Minibinder edits against a cupin domain protein

Target, a cupin domain protein: MSYFYTSKQGYYPDSFSSIHPHNNYTSGYNPLYQPTYLVRNDLSLNKGSQTGMESTGHQVMLLQDYGKRPLVIDIEKASQLNDKFRTALWTGEHFQVTLMRINVGEDIGLEVHPNTDQFIRIEEGQGLVQMGDSKDNLDFVANATEDYAIIVPAGKWHNLTNTGDKPLKVYVIYAPPQHPFGTVHPTKADAMAAE

Starting binder, 91 residues: MSEEEKLVEEFLEKVEFESGEDMIEAADELLEEEDKKLSELLQEAMEEVSERVVDAVQNAETDEELERALNLNEAQIVVFMKIFKALKKLQ

Structure prediction before any mutation:
Amino acid sequence: MSYFYTSKQGYYPDSFSSIHPHNNYTSGYNPLYQPTYLVRNDLSLNKGSQTGMESTGHQVMLLQDYGKRPLVIDIEKASQLNDKFRTALWTGEHFQVTLMRINVGEDIGLEVHPNTDQFIRIEEGQGLVQMGDSKDNLDFVANATEDYAIIVPAGKWHNLTNTGDKPLKVYVIYAPPQHPFGTVHPTKADAMAAE
Amino acid sequence: MSEEEKLVEEFLEKVEFESGEDMIEAADELLEEEDKKLSELLQEAMEEVSERVVDAVQNAETDEELERALNLNEAQIVVFMKIFKALKKLQ
Repeated sequence: MSYFYTSKQGYYPDSFSSIHPHNNYTSGYNPLYQPTYLVRNDLSLNKGSQTGMESTGHQVMLLQDYGKRPLVIDIEKASQLNDKFRTALWTGEHFQVTLMRINVGEDIGLEVHPNTDQFIRIEEGQGLVQMGDSKDNLDFVANATEDYAIIVPAGKWHNLTNTGDKPLKVYVIYAPPQHPFGTVHPTKADAMAAE
Repeated sequence: MSEEEKLVEEFLEKVEFESGEDMIEAADELLEEEDKKLSELLQEAMEEVSERVVDAVQNAETDEELERALNLNEAQIVVFMKIFKALKKLQ
């Protein structure tokens, strides 16, 4: 008798989601769904160009701390565009999202956050993950690559080292927030000095 | 209203900076006071500035307007770094 796989009684309460959308919805005009990163394909800005290619190719993603504002963003693209060691992307009351770039042969730095859980997602590259109950005993060791999640409980010493041949690009969620609103650390040295 | 609060309100009234250099210069004037309360108030005000920069990029109708908005974005990043350095020093 296997009771570990007994169906959870967490049946999806589907009856409540059957409320159908409004049928008078105007396509192409809904500010609630507009992404906050700014993709500009404004043909009016480029009407005077004989080539037209300059007017249609512009995409702008604004990397800043959006604070508590609603945000929809291509986070893989944001992670890839980030050229700083750490850039705060979203800082709310309950969690914070940052982008990080770790150069070849560098690491994020051995650290512990006593009261903050940390989620790291690799968007590009690969690394060696080390964790442990003390700085001198990092006995949890794993390799991680693109699309892997790395989950660091509060109080766990940890490090992530770029073991690949290209920049390691990740996004990080701290719960609760770890860094001040608007934090930008251009280099690892800047991040270490800020501590 | 404190003197520090008045100075930050004056900074915010200049939110229509013509250039990122103007924004940085205005922030530098406040940070040169080496006043912790003033620097903390400026840090809070920069959250509103960041929102206005997003709006400027979204509402730009010309390449010139877009380039100016992106220049302001670069400047606000510099201002945040200056604020953090100042607050660290004033601990």

At the outset, binder helices 3 and 4 lay mainly against two target loop segments, L62 to R69 and P180 to P186, with further contacts at L38, R40 and E195. All structures and outcomes here were computed, and none was measured. Each mutant was built on the best design so far, the incumbent, and compared with it. Edited positions are always the binder's.

Mutant 1 combined E61->D, M81->F and K88->Q. E61 had no lasting target contact, M81 rested on target V184 and P186, and K88 hydrogen-bonded to the backbone of target E195. The mutant was predicted to come out behind the incumbent. It could not be placed reliably on the target. A rigid ring may have fitted worse than flexible methionine, but no edit was tested alone.

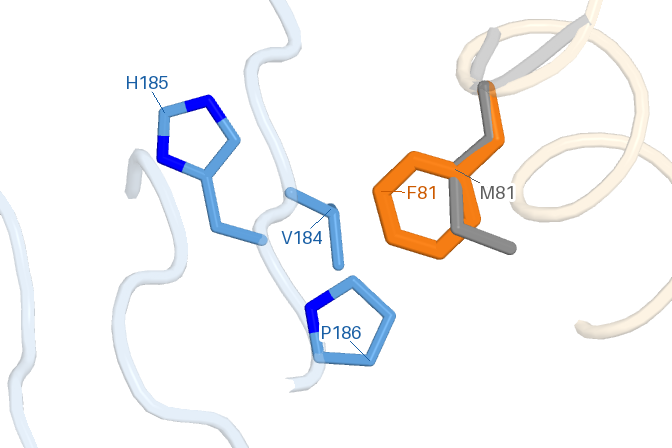
M81->F laid onto the earlier pose near target V184, H185 and P186, with the old side chain gray, the new one orange and target residues blue. Throughout, dashed lines are the polar contacts of just the one model drawn; the text counts only contacts that most of the models share.

Mutant 2 carried L66->D, N73->Y and K88->F. L66 grazed target R40 and V60, N73 lay against target L62, and K88 bonded to the target backbone. This binder likely ranked below the incumbent. Its placement was uncertain. Phenylalanine could not donate lysine's hydrogen bond, though the other edits may have mattered as much.

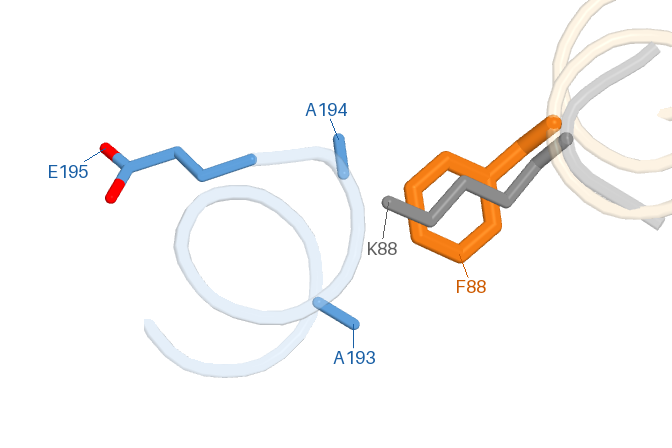
K88->F laid onto the earlier pose near target A193, A194 and E195.

Mutant 3 had only D63->A, at a residue near the start of helix 4 with no consistent target contact. It was predicted to bind less strongly. No reliable pose emerged, and the contacts did not explain the loss.

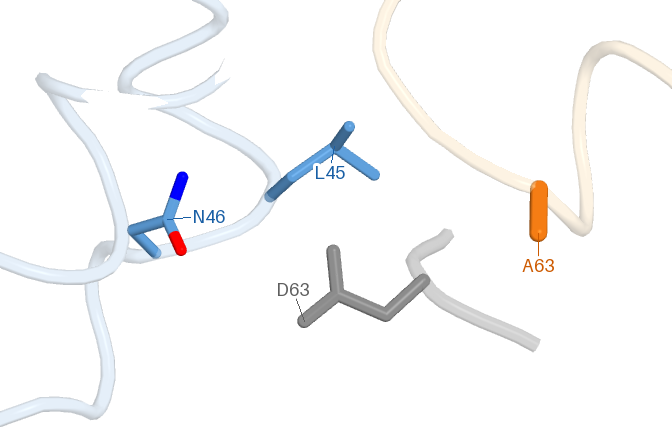
D63->A laid onto the earlier pose near target L45 and N46.

Mutant 4 combined E47->Q, V54->Y and F84->H. E47 lay against target F181, V54 against target Y66, and F84 against target P180, G182 and T183. The calculations placed it far above the incumbent, and all three edits were carried forward.

In a shifted pose, Q47 stayed on target F181. Y54 contacted target L62 and Y66 and hydrogen-bonded to Q59, while H84 kept target P180 and T183 and bonded to the F181 backbone. Binder V57 gained packing on target V60 and binder Q58 a bond to its backbone, though binder M81 left target V184. Rings that both pack and hydrogen-bond plausibly suited these loops, but the credit could not be divided.

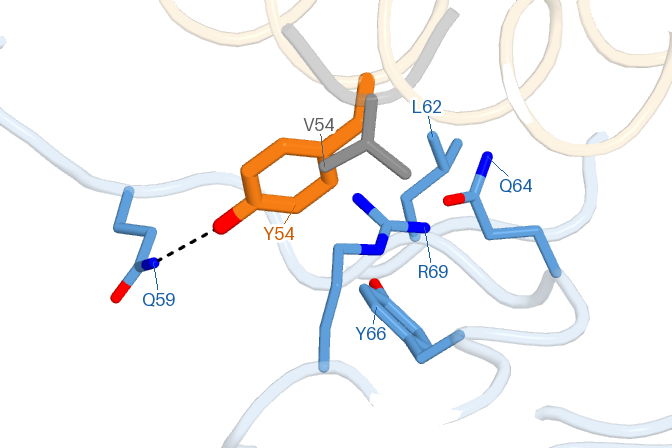
V54->Y with target Q59, L62, Q64, Y66 and R69.

Mutant 5 had only E51->D, shortening a side chain that lay against target R69. Our calculations indicated that it strongly disfavored complex formation. Yet D51 formed a salt bridge with that arginine, and the binder moved, its Q47 bonding to the backbone of target Y66 and K68. The added contacts did not explain the loss. Aspartate's shorter reach or weaker helix preference may have outweighed them.

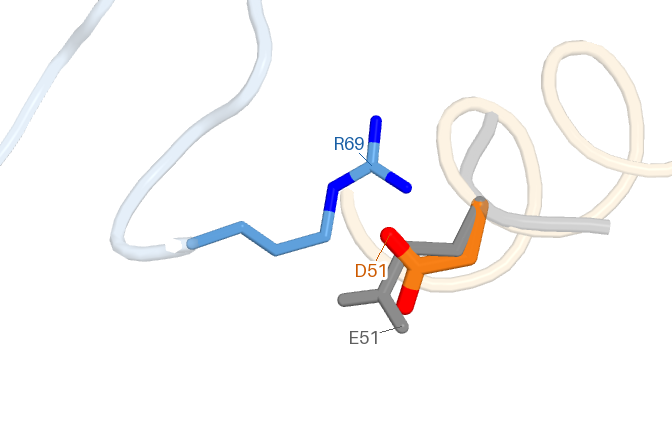
E51->D with target R69.

Mutant 6 carried E51->L, A60->E and M81->W. E51 lay against target R69, A60 had no lasting contact, and M81 rested on target P186. Predicted binding went down sharply. No dependable pose was found. Leucine removed an acid beside an arginine and tryptophan added considerable bulk, either of which could have hurt.

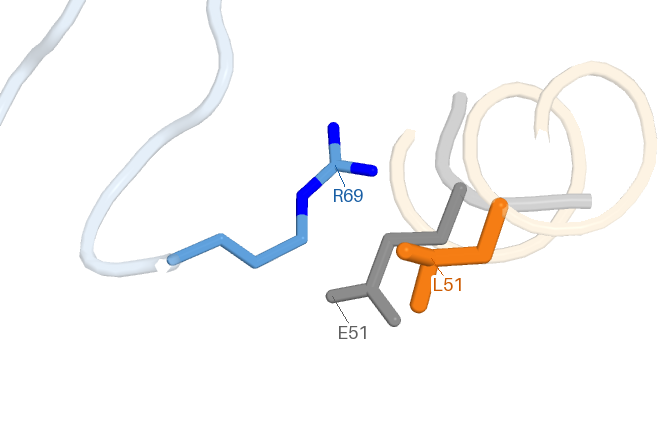
E51->L laid onto the earlier pose near target R69.

Mutant 7 combined D63->N, Q76->H and H84->S. D63 had no regular contact, Q76 brushed target Q64, and H84 engaged target P180, F181 and T183. It was expected to finish far behind the incumbent. In the altered pose, N63 hydrogen-bonded to target S15, H76 still brushed target Q64, and S84 held no lasting contact. Serine was probably too short to replace the ring, although this edit was not isolated.

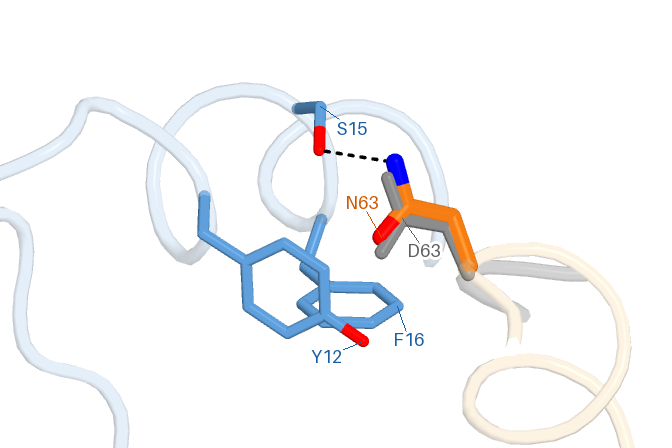
D63->N with target Y12, S15 and F16, the old binder laid onto the new pose.

Mutant 8 carried Q47->I, S50->H and F80->W. Q47 lay on target F181, the S50 backbone bonded to target Q64, and F80 covered target F181 and G182. This binder likely ranked far below the incumbent. It had no trustworthy placement. Larger rings at 50 and 80 may have crowded the target loops.

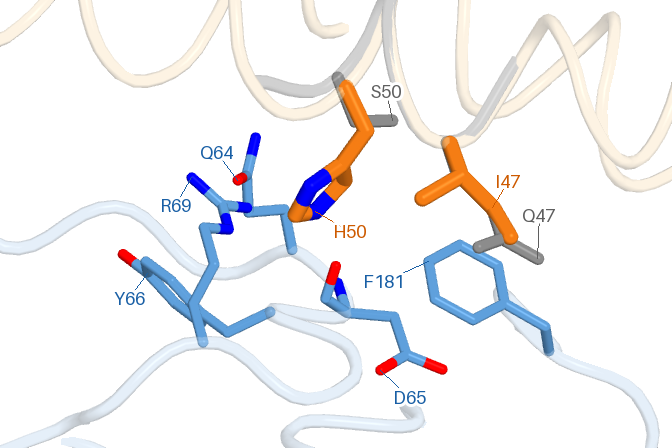
S50->H and Q47->I laid onto the earlier pose near target Q64, D65, Y66, R69 and F181.

Mutant 9 combined E61->Y, E74->N and K88->M. E61 made no consistent contact, E74 hydrogen-bonded to target T36, and K88 bonded to the backbone of target A193, A194 and E195. The mutant was predicted to bind much less strongly. After a shift, Y61 only grazed target H58, N74 brushed target Y5 and T6, and M88 rested on target A194. Trading hydrogen bonds for these modest contacts was a likely cause.

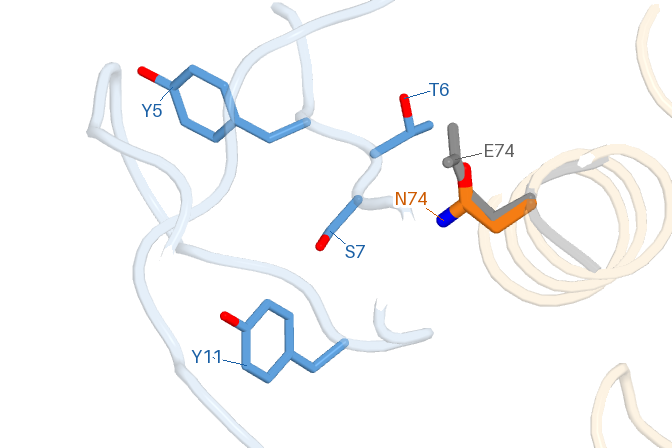
E74->N with target Y5, T6, S7 and Y11, the old binder laid onto the new pose.

Mutant 10 carried E61->Q, D63->S and Q76->H. Neither acid had a lasting contact, and Q76 brushed target Q64. The calculations placed it below the incumbent. The binder moved, with Q61 grazing target E54, the S63 backbone bonding to that residue, and H76 still brushing target Q64. Binder K88 gained packing on target A194 but lost its bond to A193. These small exchanges gave no clear explanation.

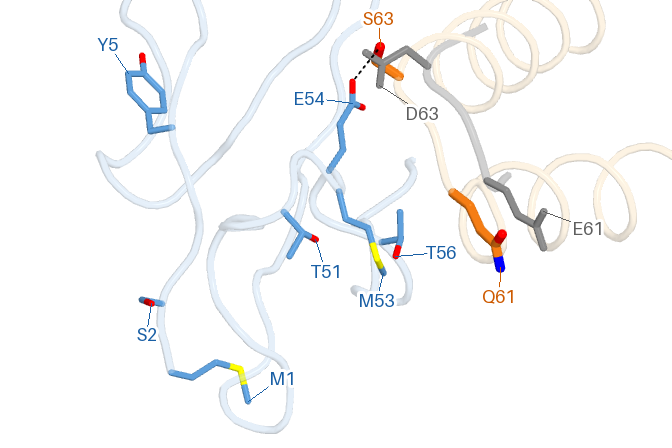
D63->S and E61->Q with target M1, S2, Y5, T51, M53, E54 and T56.

Mutant 11 combined E61->L, D63->I and M81->L. Of the old residues, only M81 had a stable contact, with target P186. Our calculations indicated that the set strongly disfavored complex formation. The pose was unresolved. Hydrophobic groups may have been poorly suited to the presumably exposed positions 61 and 63, and branched leucine may have fitted worse at 81.

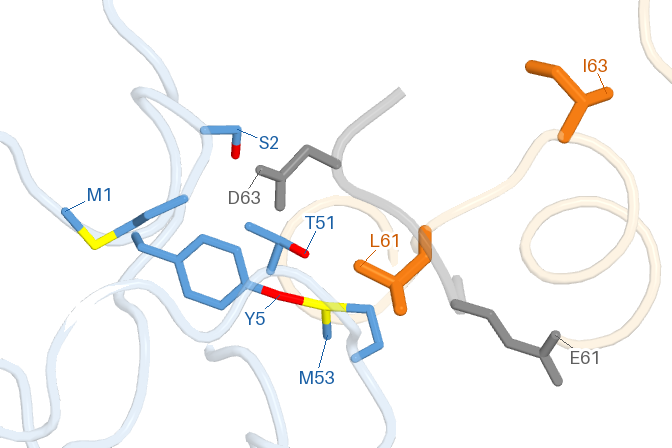
D63->I and E61->L laid onto the earlier pose near target M1, S2, Y5, T51 and M53.

Mutant 12 had only L70->T, at a helix 4 residue resting on target Y37. Predicted binding fell steeply. T70 contacted target P35 and L38 instead, and in the shifted pose binder K88 lost its bond to target E195. Threonine, smaller and less favorable in helices, may have changed how the whole helix sat.

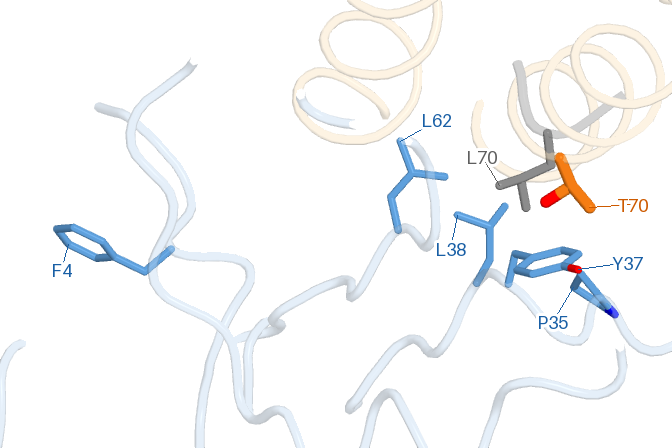
L70->T with target F4, P35, Y37, L38 and L62.

Mutant 13 had only F80->N, replacing the ring that covered target F181 and G182. It was predicted to come out ahead of the incumbent, and the edit was carried forward. N80 touched only target G182, but as the binder shifted, its M46 reached target F181 and its S50 gained hydrogen bonds to target R69 and the D65 backbone. Less bulk at 80 probably let helix 3 settle more favorably, consistent with the poor result of the tryptophan-bearing mutant 8.

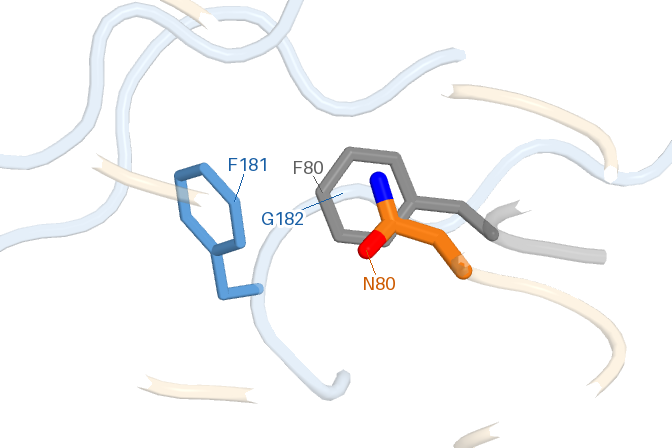
F80->N with target F181 and G182.

Mutant 14 had only S50->E, at the serine that bonded to target Q64, D65 and R69. This binder likely ranked far below the incumbent. E50 kept the backbone bond to target Q64 and touched F181, but lost the other bonds. As the pose moved, binder Y54 bonded to target Q59, while binder V57 and M81 left target L62 and V184, respectively. Glutamate, like histidine earlier, was probably too large here despite the nearby arginine.

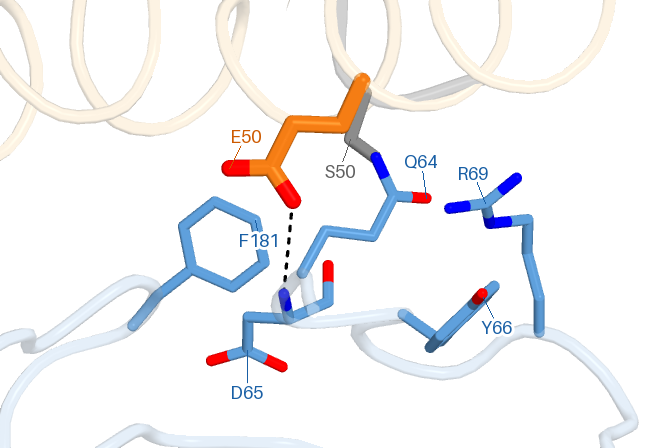
S50->E with target Q64, D65, Y66, R69 and F181, the old binder laid onto the new pose.

Mutant 15 combined Y54->H, D63->E and K88->E. Y54 lay across target L62 and Y66, D63 had no lasting contact, and K88 bonded to the backbone of target A193 to E195. It was predicted to bind less strongly. In the new pose, H54 kept only target Y66, E63 and E88 merely grazed target M53 and A194, respectively, and binder Q76 bonded to target Q64. The smaller ring and the charge reversal near the target's acidic C-terminus were both plausible causes.

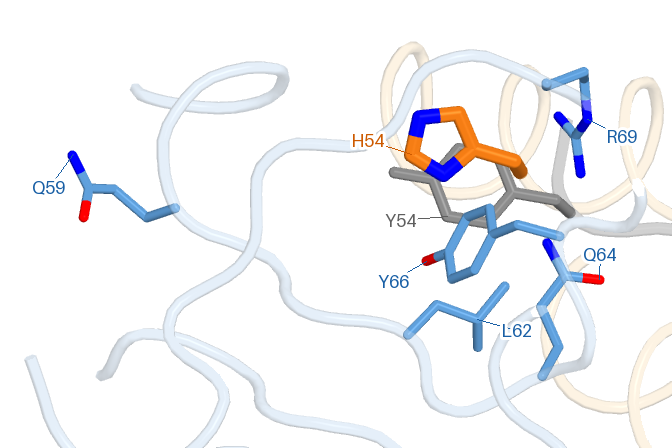
Y54->H with target Q59, L62, Q64, Y66 and R69.

The best design overall was mutant 13, carrying E47->Q, V54->Y, F80->N and F84->H. It was predicted to bind far better than the starting binder, with a confidently modelled interface.

Final binder: MSEEEKLVEEFLEKVEFESGEDMIEAADELLEEEDKKLSELLQEAMQEVSERVYDAVQNAETDEELERALNLNEAQIVVNMKIHKALKKLQ

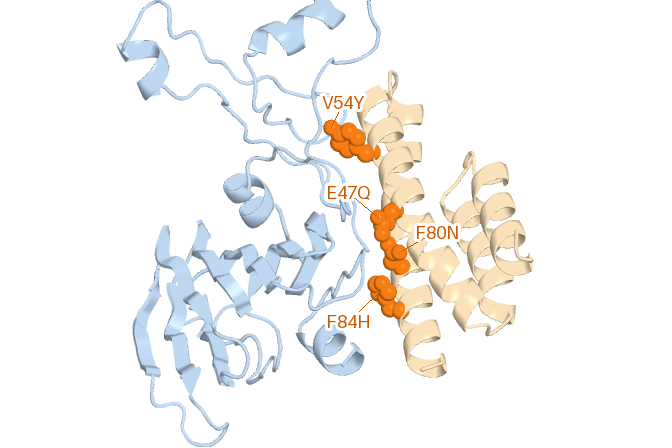
The whole final complex, with the target pale blue, the binder pale orange and side chains that differ from the start as orange spheres.

For this target, the predictions favored a binder whose helix 3 offered a small hydrogen-bonding serine at 50, glutamate at 51 against target R69, and tyrosine at 54 across target L62 and Y66. Binder M46 and Q47 covered target F181, while binder V57 and Q58 held target V60. On helix 4, they favored leucine at 70, a compact asparagine at 80, hydrophobic I77 and M81 over the target's V184 to P186 stretch, histidine at 84 against target P180 to T183, and lysine at 88 to bond with the target's C-terminal backbone. The preferences at 47, 54, 81, 84 and 88 rested on combined edits, and 46, 57, 58 and 77 were never varied. The predictions argued against bulk at 50 or 80, a shorter acid at 51, threonine at 70, and replacing D63, even though it had no lasting contact with the target.